Q: The target is a plasmid stabilization protein from Alphaproteobacteria.

Target sequence: MKLALSRAAAAELDELLGYVGERNPSAAAHVEASLRQTFDRICRYPEAAERVEQRPAVRRVPLVRYPYVIYYELSPDTVTILRILHGARRQPWSAEGDEP

Starting binder: SEAARALAGISRRDRALLRELIRRRPDLLERSLDDPDTFLRVIQEEVAGKSGNPGFMLHVVRIYRFFKRLRRYSPEERRRKKREFVEELERRQ

This is the structural model for those sequences.
């Protein structure tokens, strides 16, 4: 499976890594390792993750050891990472993007 | 340098793919600030897709971040920073 990032997910990943790296540079390396592990699992087992109830084409998986959730969708040859959000945030999915 | 940090940890093979892409598509560097979605998509397709390494996505984000930061600089400094990025890619490390 190929892996791609949406523009939103790329920005969220940039923010996540910047936020962690400024507070604790060694923690940034650990978060990157966790991201690599999680992305690798998504690409190996793309259909194992829980579907989002209101958007069944979207799946969600927690980032290993960190309070973030990765949302993605599948096509026949590609996993597209749609969002990477802190787990305390609720309901990232309105189809229209109208909800905070 | 900022360029060296942006490219740090990228494998020799993936650097070569990125170098070839930039040589074939110099317009990507020219448009990096104005059309970042196309820039991100092309790098993902041509380097990350061919790499087969899902971890390369973190390097794509670092490269994207490098070019986003160029907005802080004057046009002259942007051109210099872009040249430094290309020079760093040309180094065989």
């Amino acid at each position: 499976m190929k892996l791609a990032l949406s523009r939103a997910a790329a920005a969220e990943l940039d923010e996540l890594l910047g936020y962690v790296g400024e507070r604790n540079p060694s923690a940034a390396a650990h978060v990157e390792a966790s991201l690599r592990q999680t992305f690798d699992r998504i690409c190996r087992y793309p259909e194992a993750a829980e579907r989002v109830e209101q958007r069944p084409a979207v799946r969600r998986v927690p980032l290993v050891r960190y309070p973030y959730v990765i949302y993605y969708e599948l096509s026949p040859d590609t996993v597209t990472i749609l969002r990477i959000l802190h787990g305390a945030r609720r309901q990232p999915w309105s189809a229209e993007g109208d909800e905070p | 340098s900022e360029a060296a940090r942006a490219l740090a940890g990228i494998s020799r093979r993936d650097r070569a793919l990125l170098r070839e892409l930039i040589r074939r598509r110099p317009d990507l560097l020219e448009r990096s600030l104005d059309d970042p979605d196309t820039f991100l998509r092309v790098i993902q397709e041509e380097v990350a897709g061919k790499s087969g390494n899902p971890g390369f996505m973190l390097h794509v984000v670092r490269i994207y971040r490098f070019f986003k930061r160029l907005r802080r600089y004057s046009p002259e400094e942007r051109r210099r920073k872009k040249r430094e990025f290309v020079e760093e890619l040309e180094r065989r490390q």

A: All structures and effects on binding discussed here are computed predictions, not measurements.

Q: The first mutant combines D37→Q and R65→N in the binder. D37, on helix 4, lies against target R7 and forms a salt bridge with it; R65, on helix 5, does the same with target D14. What happens?

A: The modelled interaction gets weaker, and no reliable bound arrangement emerges. Both mutations replace a charge with a neutral amide, so lost ion pairing is a likely cause, though their shares can't be separated. The starting binder remains the parent.

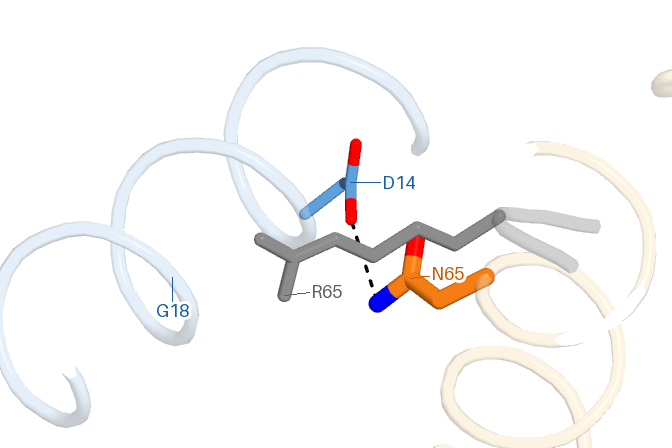
R65→N near target D14 and G18, with the old side chain in gray, the new one in orange and target residues in blue. Only one of the repeated predictions is pictured each time, with dashes for its possible hydrogen bonds; the text goes by what most predictions agree on, which may be fewer bonds.

Q: What about M57→H with R62→M? On binder helix 5, M57 rests against target L3 and L5, and R62 pairs with target E32.

A: Computed binding goes down, and the binder's placement becomes uncertain. Histidine is more polar and less pliable than methionine, which may suit the leucines poorly, while methionine at 62 cannot form a salt bridge. Either could be responsible.

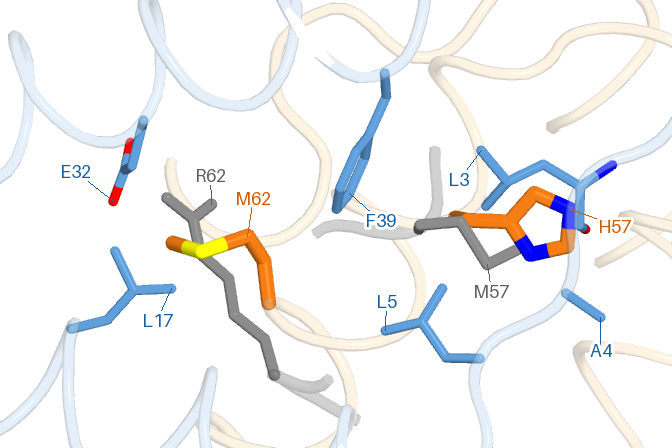
M57→H and R62→M, with target L3, L5 and E32 among the residues drawn.

Q: And L58→N with R62→K? Binder L58 nestles among target L13, E32, L35 and R36, while R62 has its salt bridge to E32.

A: This pair is computed to be unfavorable, with no dependable docking. Lysine keeps the positive charge, so suspicion falls more on putting a polar asparagine against the target's leucines, but this mutant doesn't isolate it.

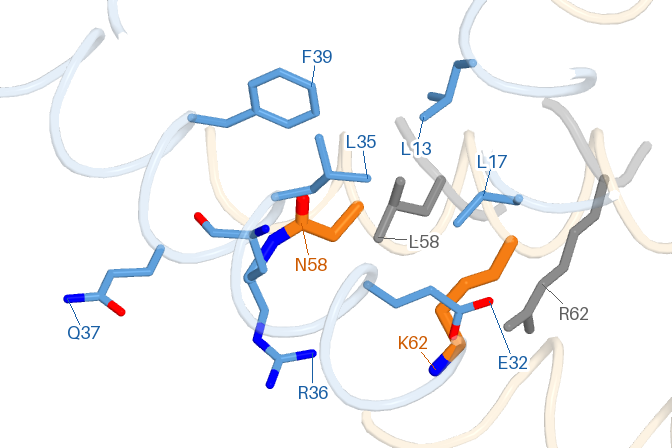
L58→N and R62→K beside target L13, E32, L35 and R36.

Q: F85→L changes a residue on binder helix 6 that has no consistent contact with the target. How does it fare?

A: The modelled interaction gets stronger, and this mutant becomes the parent. L85 makes no lasting contact either, and binder D37 stops packing against target R7 while keeping the salt bridge. The contacts don't explain the gain; an effect on the binder's own packing is possible.

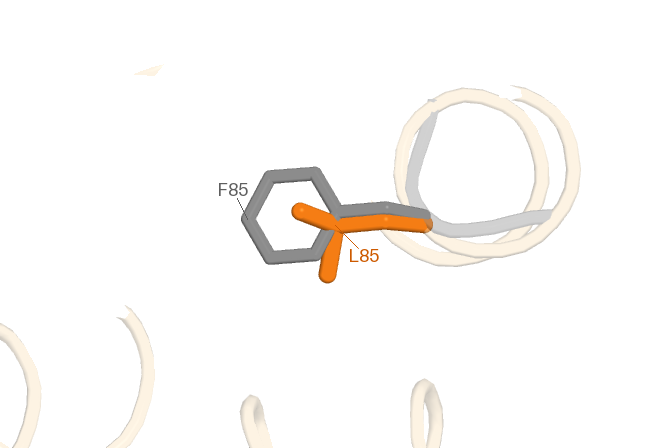
F85→L, with the old binder laid onto the new pose and no target residue close enough to draw.

Q: In this parent, binder R65 touches target D14 and L17 and forms a salt bridge with D14. What does R65→L do?

A: Computed binding goes down, and the complex has no trustworthy arrangement. Leucine might seem a reasonable neighbor for L17, but it offers nothing to the carboxylate of D14. Together with the earlier asparagine mutant, this suggests that the positive charge matters here.

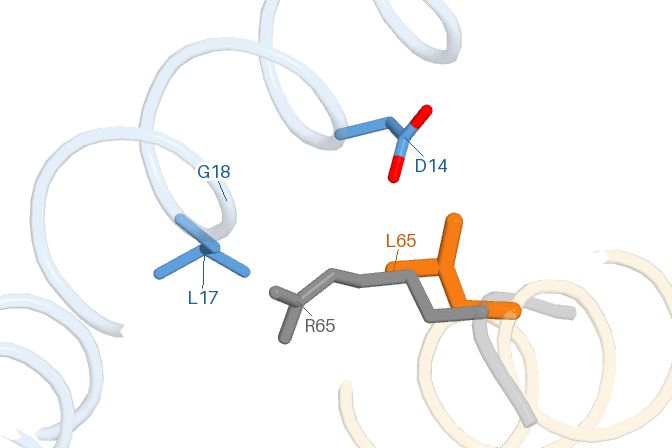
R65→L laid onto the parent's pose, near target D14, L17 and G18.

Q: Now take Y64→R on binder helix 5 with E76→A on helix 6. Neither original residue touches the target consistently.

A: The combination is computed to be favorable, and both mutations join F85→L in the parent. R64 forms a salt bridge with target D14, while A76 has no stable contact. Binder A48 gains packing on target K2 and V61 on D14, and R65 loses touch with L17. Extra positive charge beside D14 is a plausible reason, although E76→A may contribute.

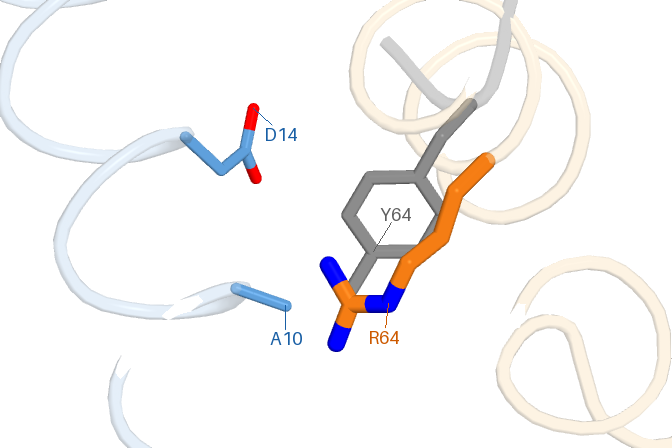
Y64→R near target A10 and D14.

Q: What of D37→E with R62→E? Binder D37 pairs with target R7. Binder R62 pairs with target E32 but also sits close to the positively charged R36.

A: The modelled interaction gets much weaker, leaving no credible pose. Glutamate at 62 might suit R36, but it would also face E32 with a like charge, probably turning attraction into repulsion. The longer acid at 37 could add to the loss.

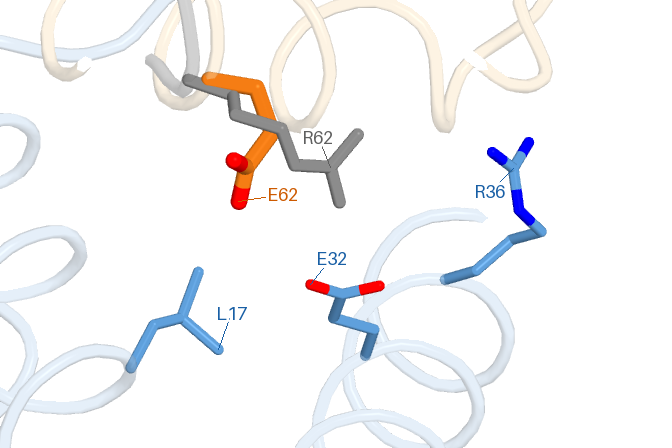
R62→E near target L17, E32 and R36.

Q: Consider Q44→Y with M57→W. Q44, on binder helix 4, lies against target A4 and L5 and hydrogen-bonds to the L5 backbone. M57 contacts L3 and L5.

A: Computed binding drops sharply, and the binder finds no well-defined position. Both mutations bring bulky rings to the same target strand, where there may be too little room. Tyrosine also removes the amide that could serve the backbone hydrogen bond.

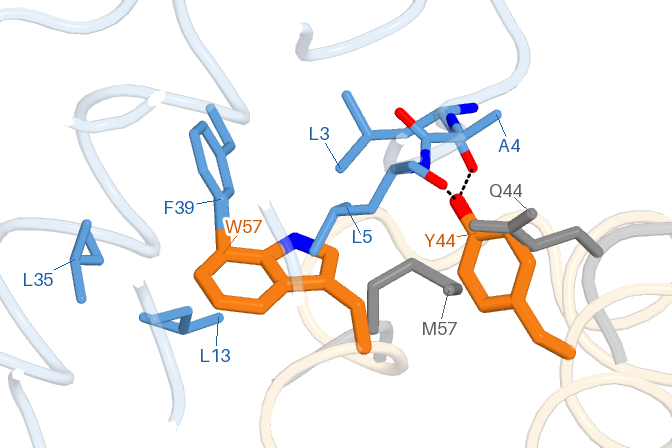
Q44→Y and M57→W, with target L3, A4 and L5 among the residues drawn.

Q: A48, on binder helix 4, touches target K2. What comes of A48→Y?

A: It is computed to be strongly unfavorable. Y48 does contact both K2 and L3, and even hydrogen-bonds to the L3 backbone, so the contacts don't account for the loss. Perhaps accommodating the ring strains the fit nearby.

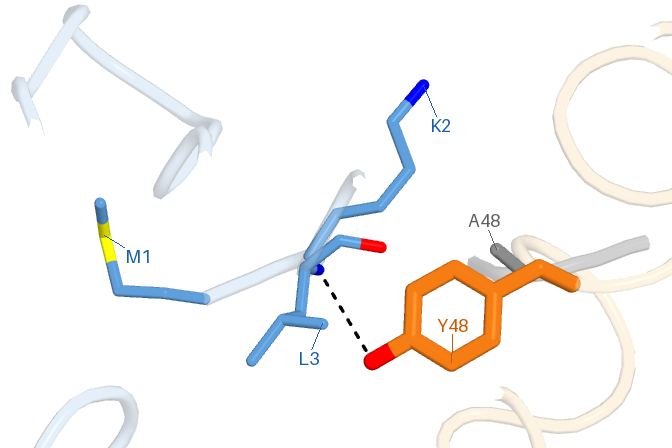
A48→Y beside target M1, K2 and L3.

Q: And L40→I with A48→F? Binder L40, also on helix 4, only grazes target L5 and A10, while A48 rests on K2.

A: The modelled interaction gets far weaker, and the bound arrangement is uncertain. A ring at 48 again accompanies a large loss, which fits a preference for something small. Isoleucine, branched near the backbone and less suited to helices than leucine, may share the blame.

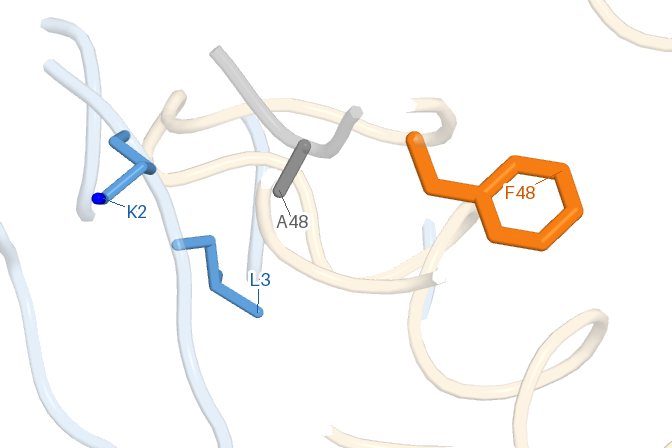
A48→F laid onto the parent's pose, next to target K2 and L3.

Q: In the current parent, binder L58 is surrounded by target L13, E32, L35, R36 and F39. How does L58→R do?

A: Computed binding falls steeply, with no reliable docking. Although E32 offers a potential partner, the site is largely nonpolar and already borders R36. Burying a long, positively charged side chain there is probably costly.

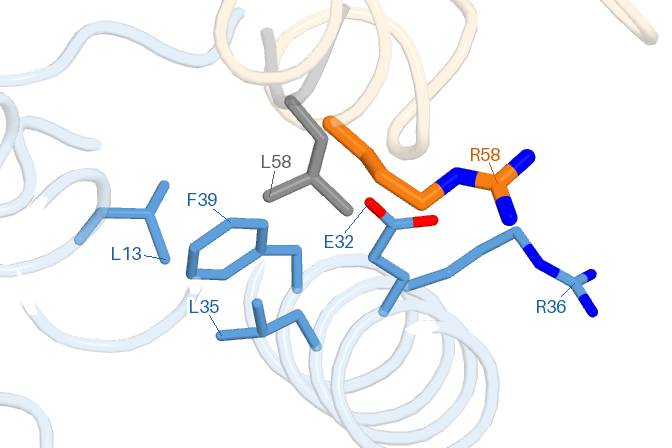
L58→R among target L13, E32, L35, R36 and F39.

Q: What about Q44→V, at the binder residue that contacts target A4 and L5 and hydrogen-bonds to the L5 backbone?

A: The modelled interaction weakens greatly, and no convincing pose remains. Valine's side chain cannot hydrogen-bond, so it would leave the edge of the target strand without that partner. Its low helix propensity may also hurt.

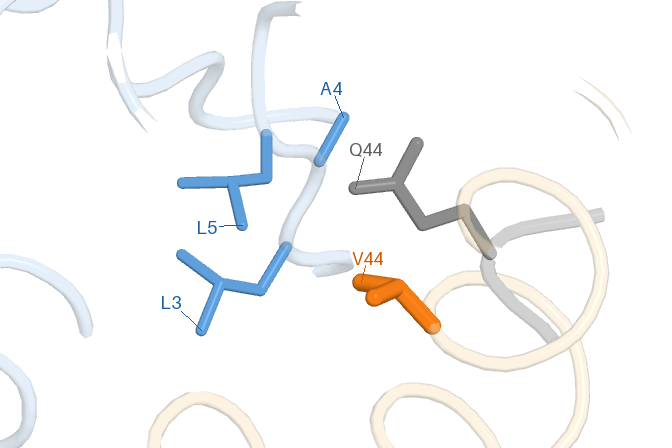
Q44→V beside target L3, A4 and L5.

Q: G55, on binder helix 5, just brushes target R36. What does G55→A give?

A: This mutation is computed to be very unfavorable. A55 packs against R36, but binder Q44 loses its packing on target L5, and A48 loses K2. The approach may be so close that even a methyl group nudges helix 4 away from the target strand.

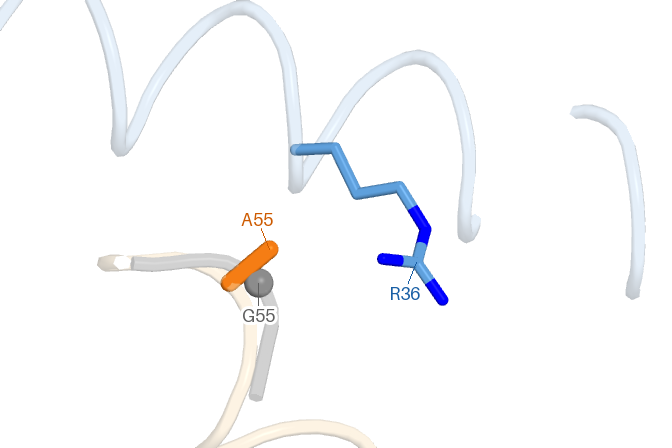
G55→A next to target R36.

Q: How about M57→Y, where the binder's methionine lies against target L3 and L5?

A: Computed binding goes down a long way. Y57 still contacts both leucines, and binder V61 picks up target L17. However, binder Q44 loses its packing on L5, A48 on K2, and P54 on D40. A rigid ring seems to disturb its neighbors where flexible methionine fits, consistent with the histidine and tryptophan mutants.

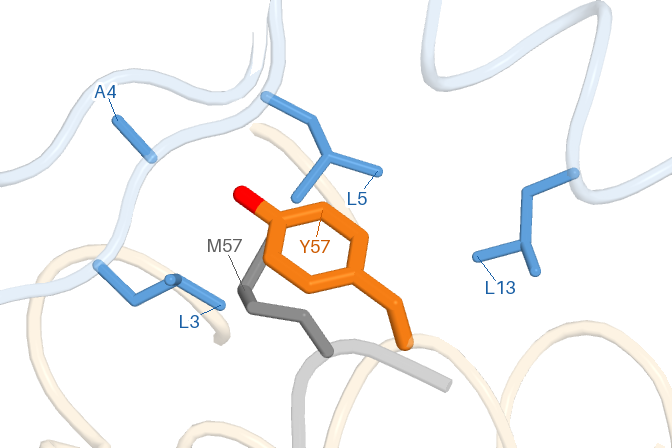
M57→Y near target L3, A4, L5 and L13.

Q: What happens with L58→H, in the binder position enclosed by target L13, E32, L35, R36 and F39?

A: The modelled interaction gets much weaker, and the binder cannot be placed with confidence. Like asparagine and arginine, histidine brings polar atoms into a greasy recess, which appears to prefer an aliphatic side chain.

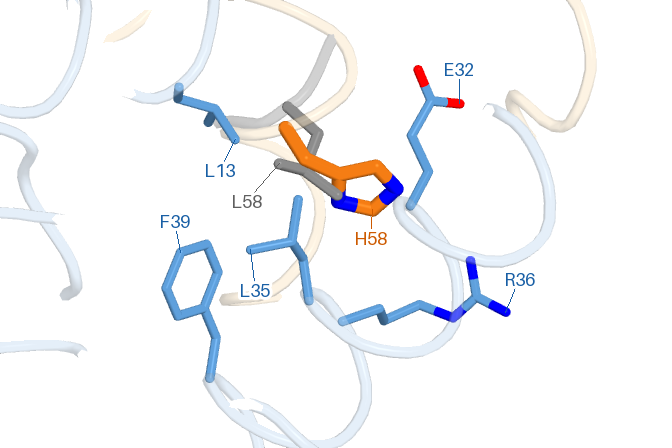
L58→H among target L13, E32, L35, R36 and F39.

Q: And D37→Q by itself? The binder's aspartate forms a salt bridge with target R7.

A: It is computed to be highly unfavorable, with no dependable bound arrangement. Glutamine can hydrogen-bond but has no charge to pair with arginine, so the salt bridge looks important. Since the glutamate mutant also lost ground, albeit alongside another mutation, charge alone isn't shown to be enough.

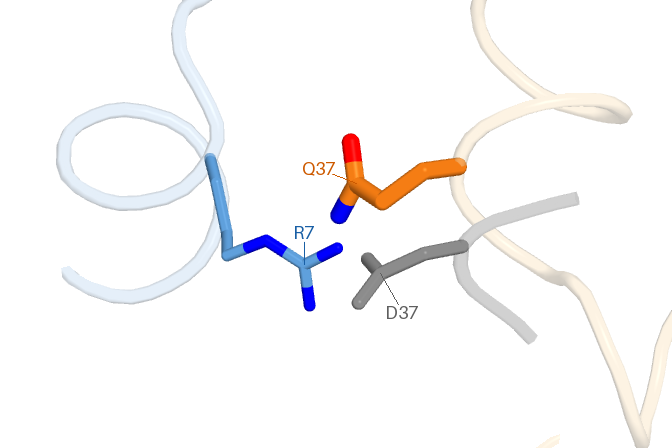
D37→Q next to target R7.

Q: Take A48→Y together with G55→Y. Binder A48 contacts target K2, and G55 lightly touches R36.

A: Computed binding goes down sharply, and the binder shifts on the target. Y55 contacts target L3, R36, F39 and D40, hydrogen-bonding to both the side chain and backbone of D40, while Y48 only skims L3. Binder Q44 loses its packing on A4 and L5 and its backbone hydrogen bond. The added bulk probably displaces helix 4, at a cost the new contacts don't repay.

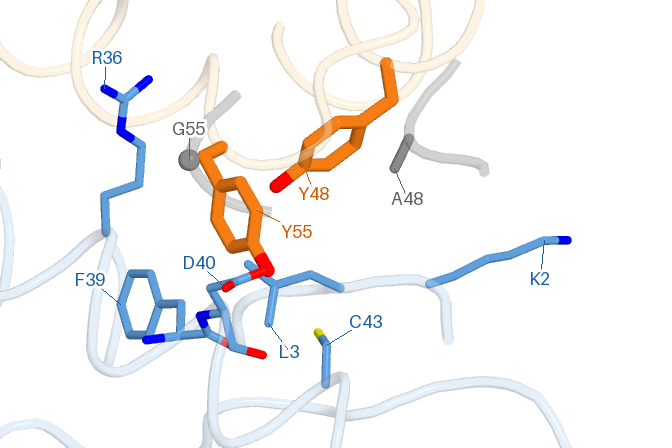
G55→Y and A48→Y near target K2, L3, R36, F39 and D40.

Q: What does Q44→N do? In the parent, binder Q44 rests on target A4 and L5 and hydrogen-bonds to the L5 backbone.

A: Computed binding goes up, and the mutation is kept. N44 retains the hydrogen bond and the contact with A4, though it no longer packs on L5. Binder L40 and V61 both gain packing on target A10, while P54 loses C43 and L58 loses F39. Unlike valine or tyrosine, asparagine preserves the amide, and its shorter reach may let the binder settle closer to A10.

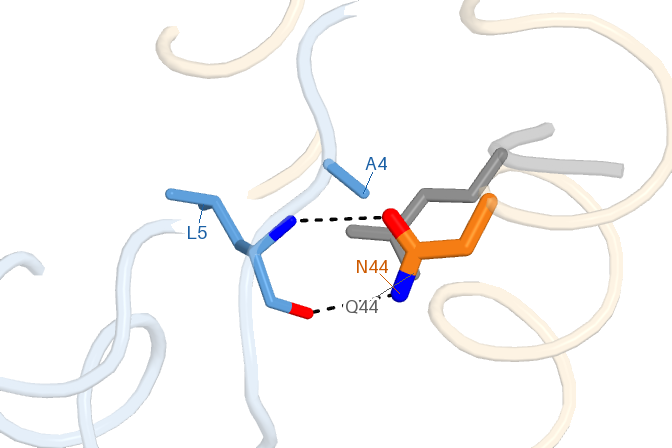
Q44→N beside target A4 and L5.

Q: Which design is best overall?

A: The one carrying Q44→N, Y64→R, E76→A and F85→L. Its predicted binding is far stronger than the starting binder's, and its interface is modelled with confidence.

Final binder: SEAARALAGISRRDRALLRELIRRRPDLLERSLDDPDTFLRVINEEVAGKSGNPGFMLHVVRIRRFFKRLRRYSPAERRRKKRELVEELERRQ

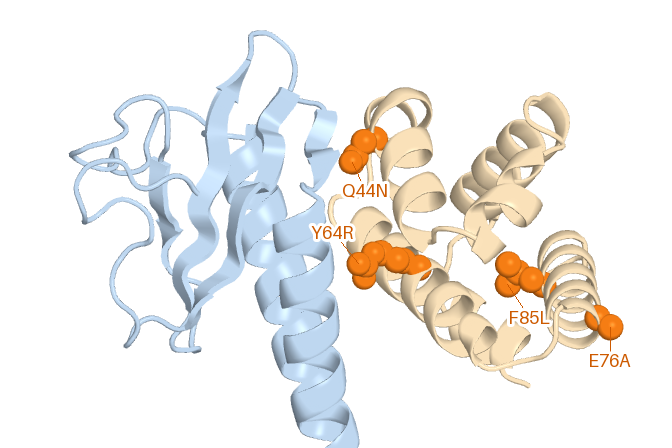
The whole final complex, with the target in pale blue, the binder in pale orange and the side chains that differ from the start as orange spheres.

Q: So what does this target want from a binder?

A: The predictions favor a nonpolar center with matched charges around it. In the center, binder L58 sits against target L13, E32 and L35, and flexible M57 covers L3 and L5. Binder V61 contacts A10, L13 and D14, L40 contacts A10, and P54 lies on F39 and D40. At binder position 44, a short amide is favored for hydrogen bonding to the target's L5 backbone.

Around that center, the predictions favor aspartate at binder 37 for target R7, and positive side chains facing target D14, supplied by R64, R65 and K68. Binder R62 pairs with target E32 and looks worth keeping, though it is never mutated alone.

They disfavor neutralizing binder 37 or 65, polar or charged residues at 58, and rings at 48 or 57. At 55, even alanine appears too large. Added contacts at these tight spots can come with weaker predicted binding, so a small side chain that preserves the overall fit is the better prospect there.